Mutating a minibinder against a polymerase beta nucleotidyltransferase domain

The target was a polymerase beta nucleotidyltransferase domain-containing protein from Acidimicrobiia.

Target sequence: MSAGYAVIDGKAAYDGRTLAEWLPDILDELVAAADPQRIVLFGSVARADDGPDSDIDMMVVLSHLDYARRRELTSHLRSSLSSPAPIQLFLTDDRECRRRRDVVGSMHYNPLREGRLVHERARRVADQLPPPDAPVLEPGRRPMLLSVLRGR

Starting binder: MKPKIKSEEDLNRYESYQENLERIENKIISLSEYMIKQGFADSPHFQRRLRDAIDAFDKLKDEYMKEFF

Predicted structure:
Amino acid sequence: MSAGYAVIDGKAAYDGRTLAEWLPDILDELVAAADPQRIVLFGSVARADDGPDSDIDMMVVLSHLDYARRRELTSHLRSSLSSPAPIQLFLTDDRECRRRRDVVGSMHYNPLREGRLVHERARRVADQLPPPDAPVLEPGRRPMLLSVLRGR
Amino acid sequence: MKPKIKSEEDLNRYESYQENLERIENKIISLSEYMIKQGFADSPHFQRRLRDAIDAFDKLKDEYMKEFF
Repeated sequence: MSAGYAVIDGKAAYDGRTLAEWLPDILDELVAAADPQRIVLFGSVARADDGPDSDIDMMVVLSHLDYARRRELTSHLRSSLSSPAPIQLFLTDDRECRRRRDVVGSMHYNPLREGRLVHERARRVADQLPPPDAPVLEPGRRPMLLSVLRGR
Repeated sequence: MKPKIKSEEDLNRYESYQENLERIENKIISLSEYMIKQGFADSPHFQRRLRDAIDAFDKLKDEYMKEFF
């Protein structure tokens, strides 16, 4: 049952698990290996219309990526994953996402429009509001406590 | 050999071709490695997927070379 490649209800399965069933373990390994800022799942698995030929497509967004080494680092990261499922990784960073998100045909275009955010590093405390029993805010400067003083 | 890039739009297309060619190349490598590891060299399913990926790579590479070189 769990050996090799099979098709279950029209979906590719590797070692008895569909691509979607592999995803949690793959995400755990990616986070452990690269500590990415976020991971965006895209393509057929994200749409839940994956078939016998499908891959798992993921955009791995780092805080900073030395783009001269992107291919090398992608290969190393891919080789560190234990899943037998076919995984396509696209390593990038926030700068390139901003620069290329509107370039039709780029690897950034579709994931940033129709992809699913499947991992995000914890948000900064400044974006969280205090519990409802927080002190009443001073009327002067707008409720900086509400924003946690976006100290940025 | 230096690519023919005359504008920001050309540069964006050039980079997009490089990214997409890399993606297909990685797919070819992954399929080949899995077929070897599992002993699926004779599998019609995996042979077809590999041929399709190679054909897609060759087609995109030809377009890339014609446009920029």

Every structure and binding outcome described here came from computation rather than experiment.

1. The opening round put asparagine in place of Ser16, in the binder's first helix, and arginine in place of Phe40, in its loop. All told, the variant was predicted to bind more strongly. Asn16 kept serine's hydrogen bond to target Arg100, added bonds to the backbone of target Val104 and Ser106, and rested against Gly105. Arg40, like the phenylalanine, only grazed the target. The amide's fit to an exposed loop backbone was the likelier benefit, though neither mutation was tested alone. Both were carried forward.

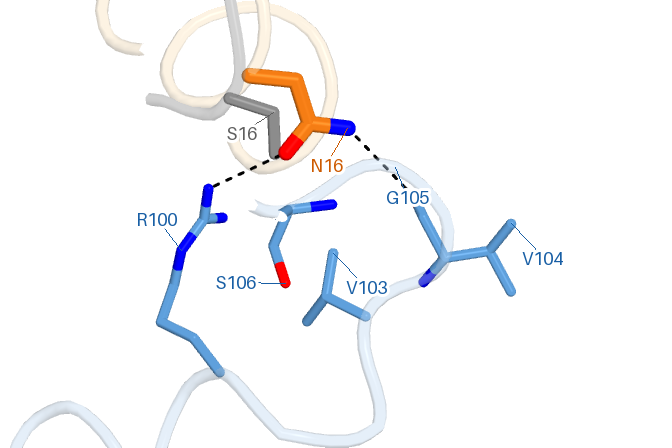
Asparagine in place of Ser16 beside target Arg100 and Val103 to Ser106, with the old side chain gray, the new one orange and the target blue. The close-ups each come from a single predicted structure, whose polar contacts are dashed; the text goes by what most predictions agree on, which may be fewer bonds.

2. With histidine in place of Asn20, in the first helix, the model estimated that binding improved. The asparagine had only brushed target Gly105 and Met107. Histidine hydrogen-bonded to the Gly105 backbone and lay against Met107, suggesting that a polar ring could serve both surfaces. This variant became the current lead.

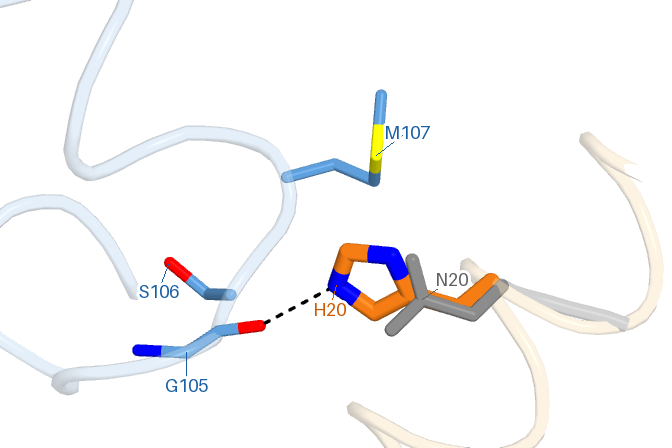
Histidine in place of Asn20, with target Gly105, Ser106 and Met107.

3. What glutamine in place of Glu19 produced was weaker predicted binding. This first-helix residue still touched target Met107 and bonded to its backbone, but its salt bridge to target Arg100 became a neutral hydrogen bond. Binder Glu22 also lost its bridge to target Arg70. Since glutamine is nearly the same shape as glutamate, the missing charge was the probable cause. Glu19 stayed.

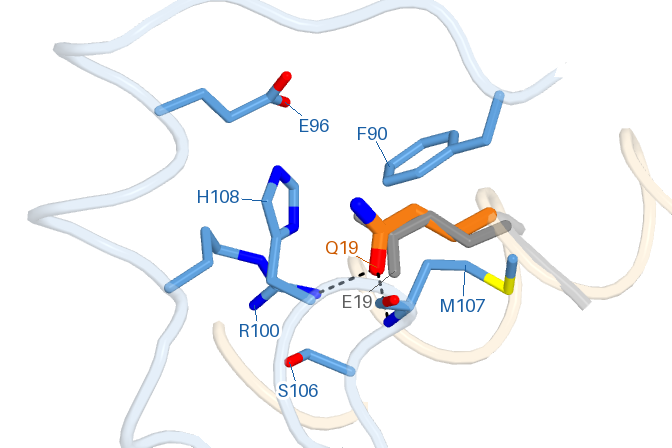
Glutamine in place of Glu19, with target Glu96, Arg100 and Met107.

4. Under evaluation next were methionine in place of Arg23 and arginine in place of Lys27, in the first helix, and alanine in place of Arg49, in the second. The result was a far looser predicted binder than the current lead, in a shifted pose. Met23 exchanged a salt bridge to target Asp57 for contacts along Gln88 to Phe90, while Arg27 preserved the bridge to target Asp55. Ala49 abandoned arginine's contacts with target Tyr14, Asp53 and Asp55. Removing positive charge from this acidic patch may have hurt, but no single mutation could be blamed. None was kept.

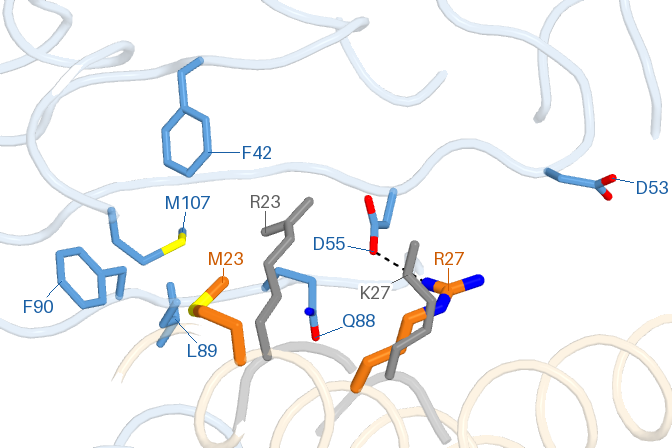
Methionine in place of Arg23 and arginine in place of Lys27, with target Asp55, Gln88, Phe90 and Met107.

5. The variant with valine in place of Glu19 looked, in the model, like a worse binder than the current lead. Valine nestled against target Phe90 and Met107 but could form neither the Arg100 salt bridge nor the bond to the Met107 backbone. Binder Asn16 lost its bonds to the target backbone too. Nonpolar contact apparently could not replace this polar network, and the mutation was dropped.

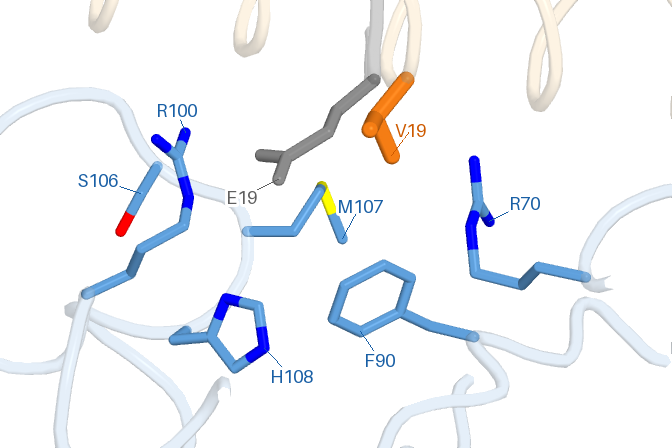
Valine in place of Glu19, with target Phe90, Arg100 and Met107.

6. This round placed three mutations in the first helix: aspartate in place of Ile29, arginine in place of Lys37 and phenylalanine in place of Gln38. Overall, the variant was predicted to bind more strongly. None of the old side chains had engaged the target consistently. Asp29 now paired with target Arg71, Arg37 hydrogen-bonded to the backbone of target Ser79 and Leu81, and Phe38 lay against target Ser83 and Pro84. Recruiting idle positions plausibly outweighed the loss of binder Tyr34's and Arg49's contacts with target Tyr14. All three entered the current lead.

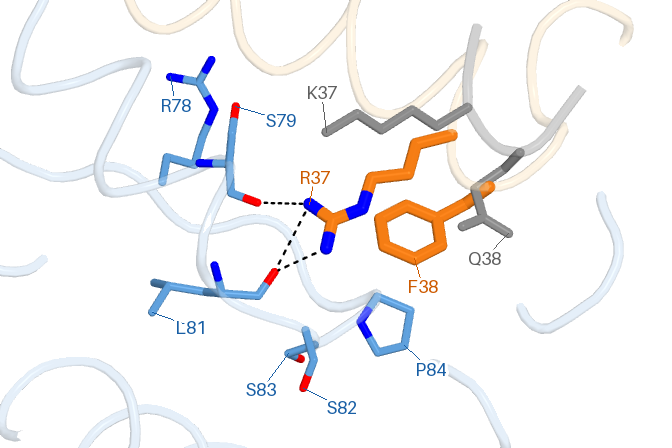
Arginine in place of Lys37 and phenylalanine in place of Gln38, with target Ser79, Leu81, Ser83 and Pro84 and the old binder laid onto the new pose.

7. Arginine in place of Asn16, serine in place of Glu25 and tyrosine in place of loop residue Gly39 were estimated to diminish binding greatly. Arg16 still touched target Gly105 but made none of asparagine's hydrogen bonds, and it brought positive charge near target Arg100. Ser25 reduced a salt bridge with target Arg71 to a hydrogen bond, while Tyr39 merely skimmed target Ala3. Binder Glu15 also lost its bridges to target Arg99 and Arg100. These combined polar losses probably explained the decline, and the set was discarded.

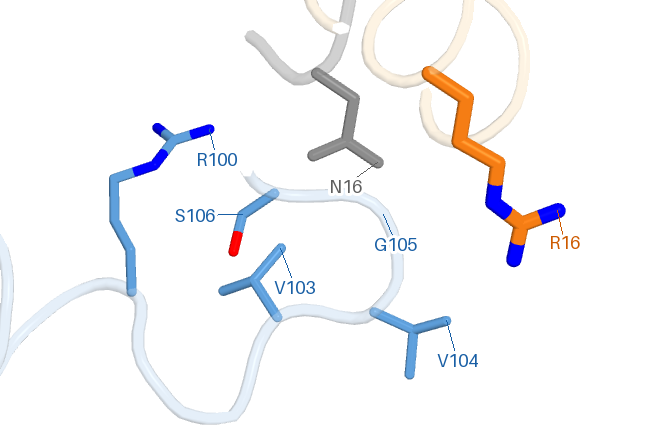
Arginine in place of Asn16, with target Arg100 and Val103 to Ser106.

8. Aspartate in place of Asn12, tryptophan in place of His20 and lysine in place of second-helix His45 together produced weaker predicted binding. Each preserved the old contacts, and Asp12 and Lys45 added salt bridges to target Arg100 and Asp53, respectively. Elsewhere, however, binder Lys27 lost target Asp55, binder Phe46 left target Tyr5, and binder Glu22 fitted less closely against target Arg71. The local gains may have come at their neighbors' expense. The current lead stood.

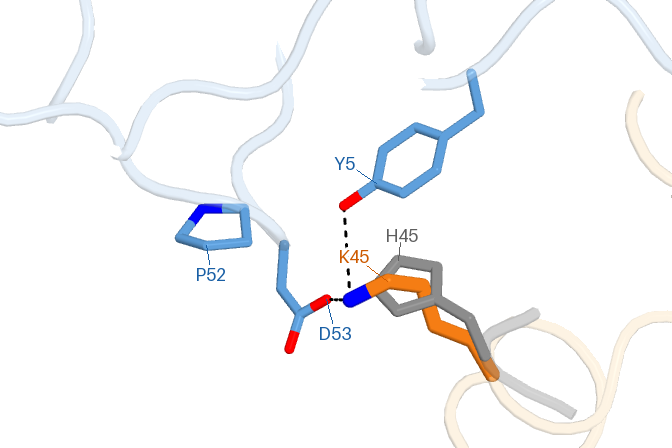
Lysine in place of His45, with target Tyr5, Pro52 and Asp53.

9. The next candidate carried tryptophan in place of Glu25, histidine in place of Arg37 and methionine in place of Phe38, and it was a far looser predicted binder than the current lead. The model could not place it reliably, so its contacts were unknown. The replaced first-helix residues had held target Arg71, the Ser79 and Leu81 backbone, and Pro84. Disturbing them together may have been too much, and the variant was set aside.

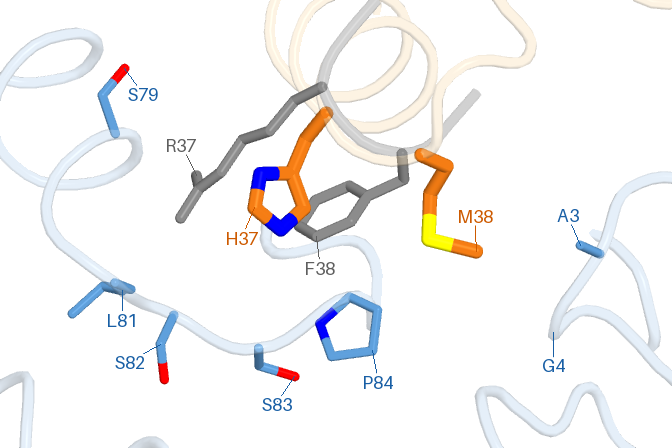
Histidine in place of Arg37 and methionine in place of Phe38, with target Ser79, Leu81 and Pro84 and the variant laid onto the earlier design's pose.

10. With methionine in place of Arg23 and tyrosine in place of Phe38, the modelled variant looked neither better nor worse than the current lead. Met23 gave up the salt bridge to target Asp57 but lay against target Phe90 and Met107. Tyr38 stayed on target Pro84 and added hydrogen bonds to the Ser82 and Ser83 backbone. The Asp57 bridge thus seemed dispensable here, although opposing effects could have cancelled. Neither mutation was adopted.

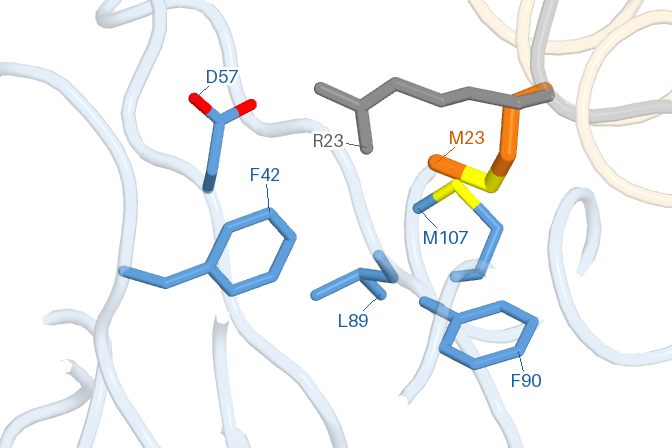
Methionine in place of Arg23, with target Asp57, Phe90 and Met107.

11. This round combined lysine in place of Asn12, isoleucine in place of Asp29 and glutamine in place of Phe38. All told, the variant was predicted to bind more weakly. Lys12 touched target Val103 as asparagine had. The other two mutations restored starting residues, forfeiting the salt bridge to target Arg71 and the ring contact with Ser83 and Pro84. This supported the value of Asp29 and Phe38 without separating them, and the current lead was retained.

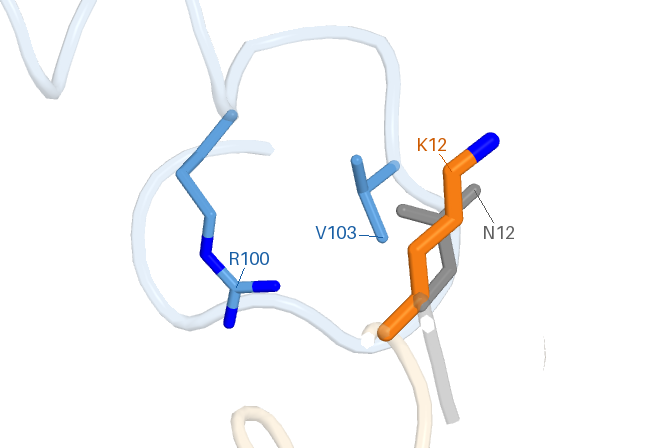
Lysine in place of Asn12, with target Arg100 and Val103.

12. The model estimated that leucine in place of Phe46, in the second helix, diminished binding. Phenylalanine had sat against target Ser2, Tyr5 and Tyr14, whereas leucine made no lasting contact. Binder Tyr34 also changed partners. With only one mutation involved, the result suggested that these tyrosines called for the reach and flat face of an aromatic ring. Phe46 remained.

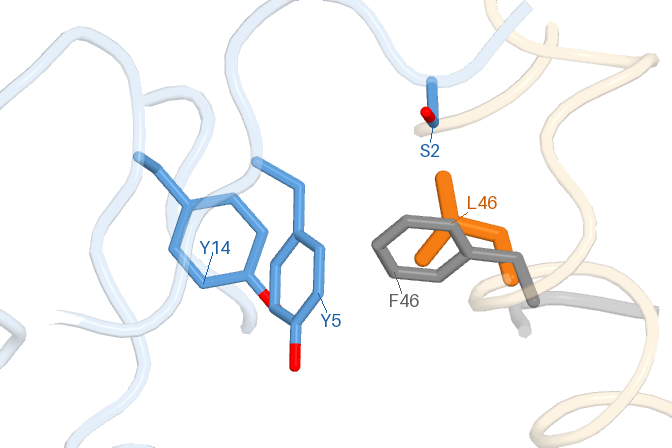
Leucine in place of Phe46, with target Ser2, Tyr5 and Tyr14.

13. What came of alanine in place of Glu15, phenylalanine in place of Asn16 and tyrosine in place of Arg49 was far weaker predicted binding. No trustworthy arrangement of the complex emerged. The original residues had bonded to target Arg99 and Arg100, the Val104 and Ser106 backbone, and Asp53 and Asp55. Stripping polar anchors from both helices at once was a plausible cause. The mutations were rejected.

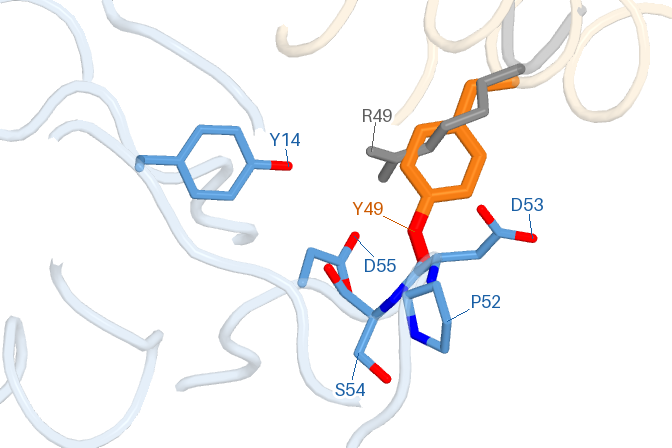
Tyrosine in place of Arg49, with target Tyr14, Asp53 and Asp55.

14. Tyrosine in place of Glu25, threonine in place of loop residue Ser43 and tyrosine in place of His45 were evaluated together, giving a looser predicted binder than the current lead. Tyr25 touched target Arg71 without a salt bridge, and Thr43 loosened the contact with target Ser2. Tyr45 traded a hydrogen bond to target Tyr5 for bonds to Asp53 and the Pro52 backbone. Binder Asp29 also left target Arg71, and binder Phe46 left target Tyr5. Those losses may have dominated, and nothing was carried forward.

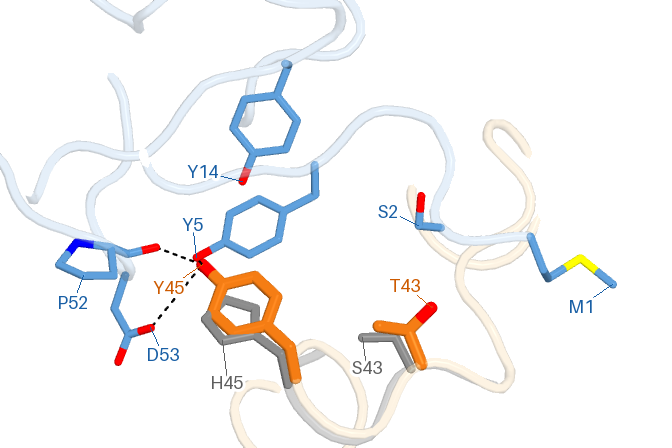
Tyrosine in place of His45 and threonine in place of Ser43, with target Ser2, Tyr5, Pro52 and Asp53.

15. The variant with isoleucine in place of Glu15, aspartate in place of Glu19 and glutamine in place of Arg49 looked, by prediction, about as good as the current lead. Ile15 leaned on target Arg100 without glutamate's salt bridges, and Gln49 only brushed target Asp53. Asp19 left target Arg100 and Met107 to pair with Arg70 and Arg142, escaping the like-charged target Glu96. Those pairings may have offset the losses, so neither Glu15 nor Arg49 appeared indispensable. The current lead was unchanged.

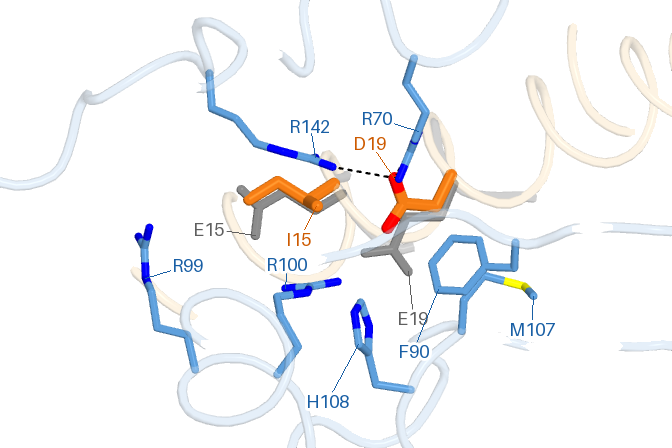
Aspartate in place of Glu19 and isoleucine in place of Glu15, with target Arg70, Arg99, Arg100 and Arg142.

16. Histidine in place of Phe38, tyrosine in place of Arg40 and tyrosine in place of His45 were combined, and the variant was predicted to bind more weakly. His38 kept target Pro84 but lost Ser83. Arg40, which in the current lead reached target Tyr14 and the Pro84 backbone, gave way to a ring contacting Ser2 and the Tyr5 backbone. Tyr45 again bonded to target Pro52 and Asp53, while binder Glu33 lost target Ser79. These mixed changes did not clearly explain the decline. The variant was not kept.

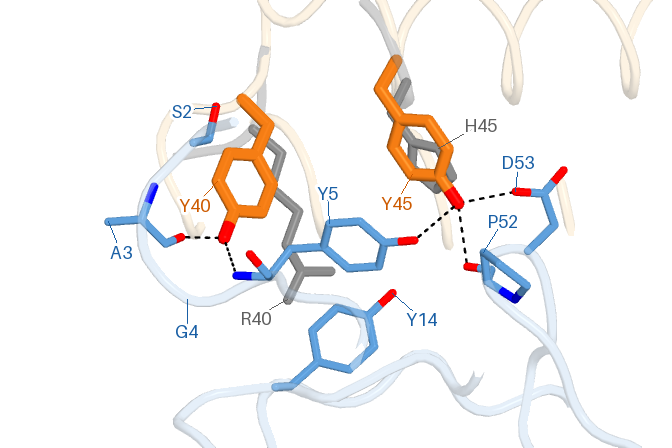
Tyrosine in place of both His45 and Arg40, with target Ser2, Tyr5, Tyr14, Pro52 and Asp53.

17. For isoleucine in place of Glu19 and arginine in place of Glu22, the model estimated greatly diminished binding. The first-helix glutamates had paired with target Arg100 and Arg70, respectively, and neither replacement held on to the target. Binder Asn12 and Asn16 also lost contacts along target Val103 to Gly105. Removing two acids and adding a base probably clashed with this arginine-rich surface. Both glutamates stayed.

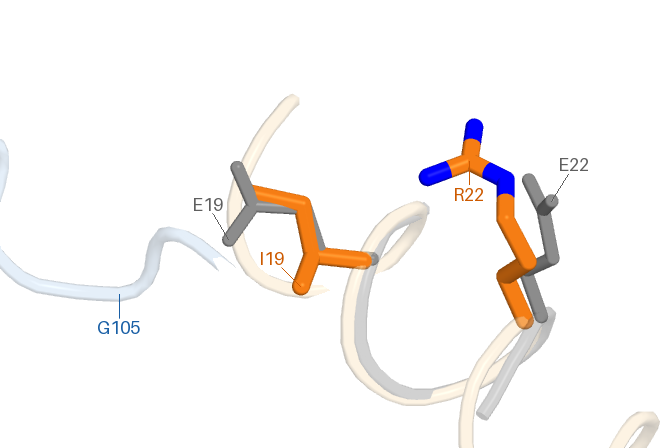
Isoleucine in place of Glu19 and arginine in place of Glu22, with target Gly105 and the old binder laid onto the new pose.

18. What proline in place of Glu19 produced was far weaker predicted binding. Proline still touched target Met107 but lost the bond to its backbone and the Arg100 salt bridge. Lacking a backbone amide hydrogen, it may also have distorted the first helix, which would explain why it fared worse than glutamine or valine. It was not adopted.

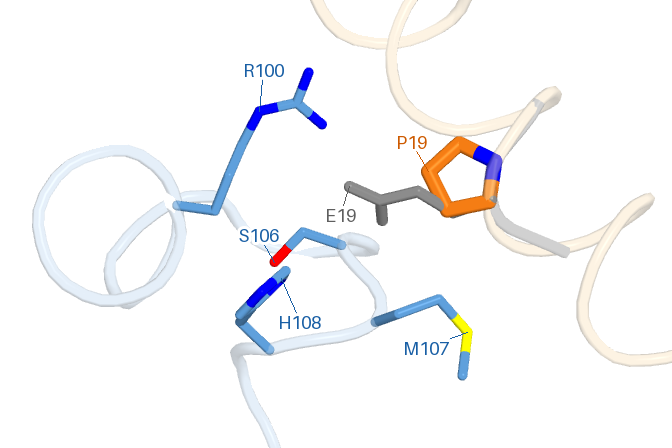
Proline in place of Glu19, with target Arg100, Ser106 and Met107.

The best design overall came from round 6 and carried Asn16, His20, Asp29, Arg37, Phe38 and Arg40. It was predicted to bind far better than the starting binder, and its interface was modelled with confidence.

Final binder: MKPKIKSEEDLNRYENYQEHLERIENKIDSLSEYMIRFGRADSPHFQRRLRDAIDAFDKLKDEYMKEFF

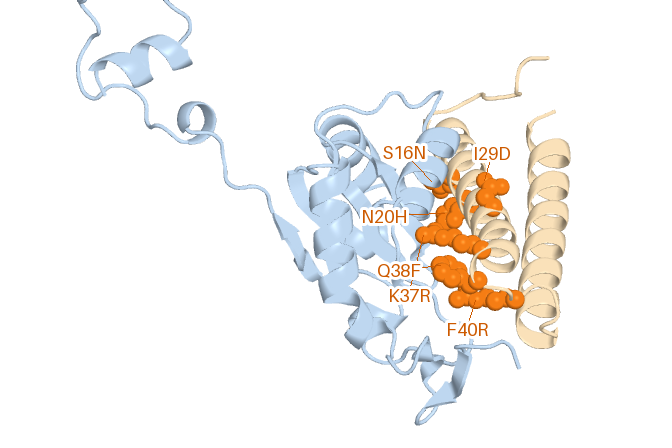
The whole final complex, with the target pale blue, the binder pale orange and side chains that differ from the start as orange spheres.

The predictions favored acidic residues along the binder's first helix, facing target Arg70, Arg71 and Arg100. The evidence was clearest at binder position 19, where every uncharged replacement fared worse; Glu22, Glu25 and Asp29 were supported only by combined mutations. The target's Val104 to Met107 loop suited hydrogen-bonding side chains, namely binder Asn16 and His20. Farther along, the predictions favored binder Arg37 against the target backbone, an aromatic ring at binder position 38 against target Pro84, and binder Phe46 against target Tyr5 and Tyr14.

Basic binder residues at 27, 48 and 49 complemented target Asp53 and Asp55, although Arg49, like Arg23 and Glu15, could be replaced in some combinations without predicted loss. The predictions argued against proline at 19, leucine at 46, positive charge facing the target's arginines, and new contacts gained at the expense of established ones.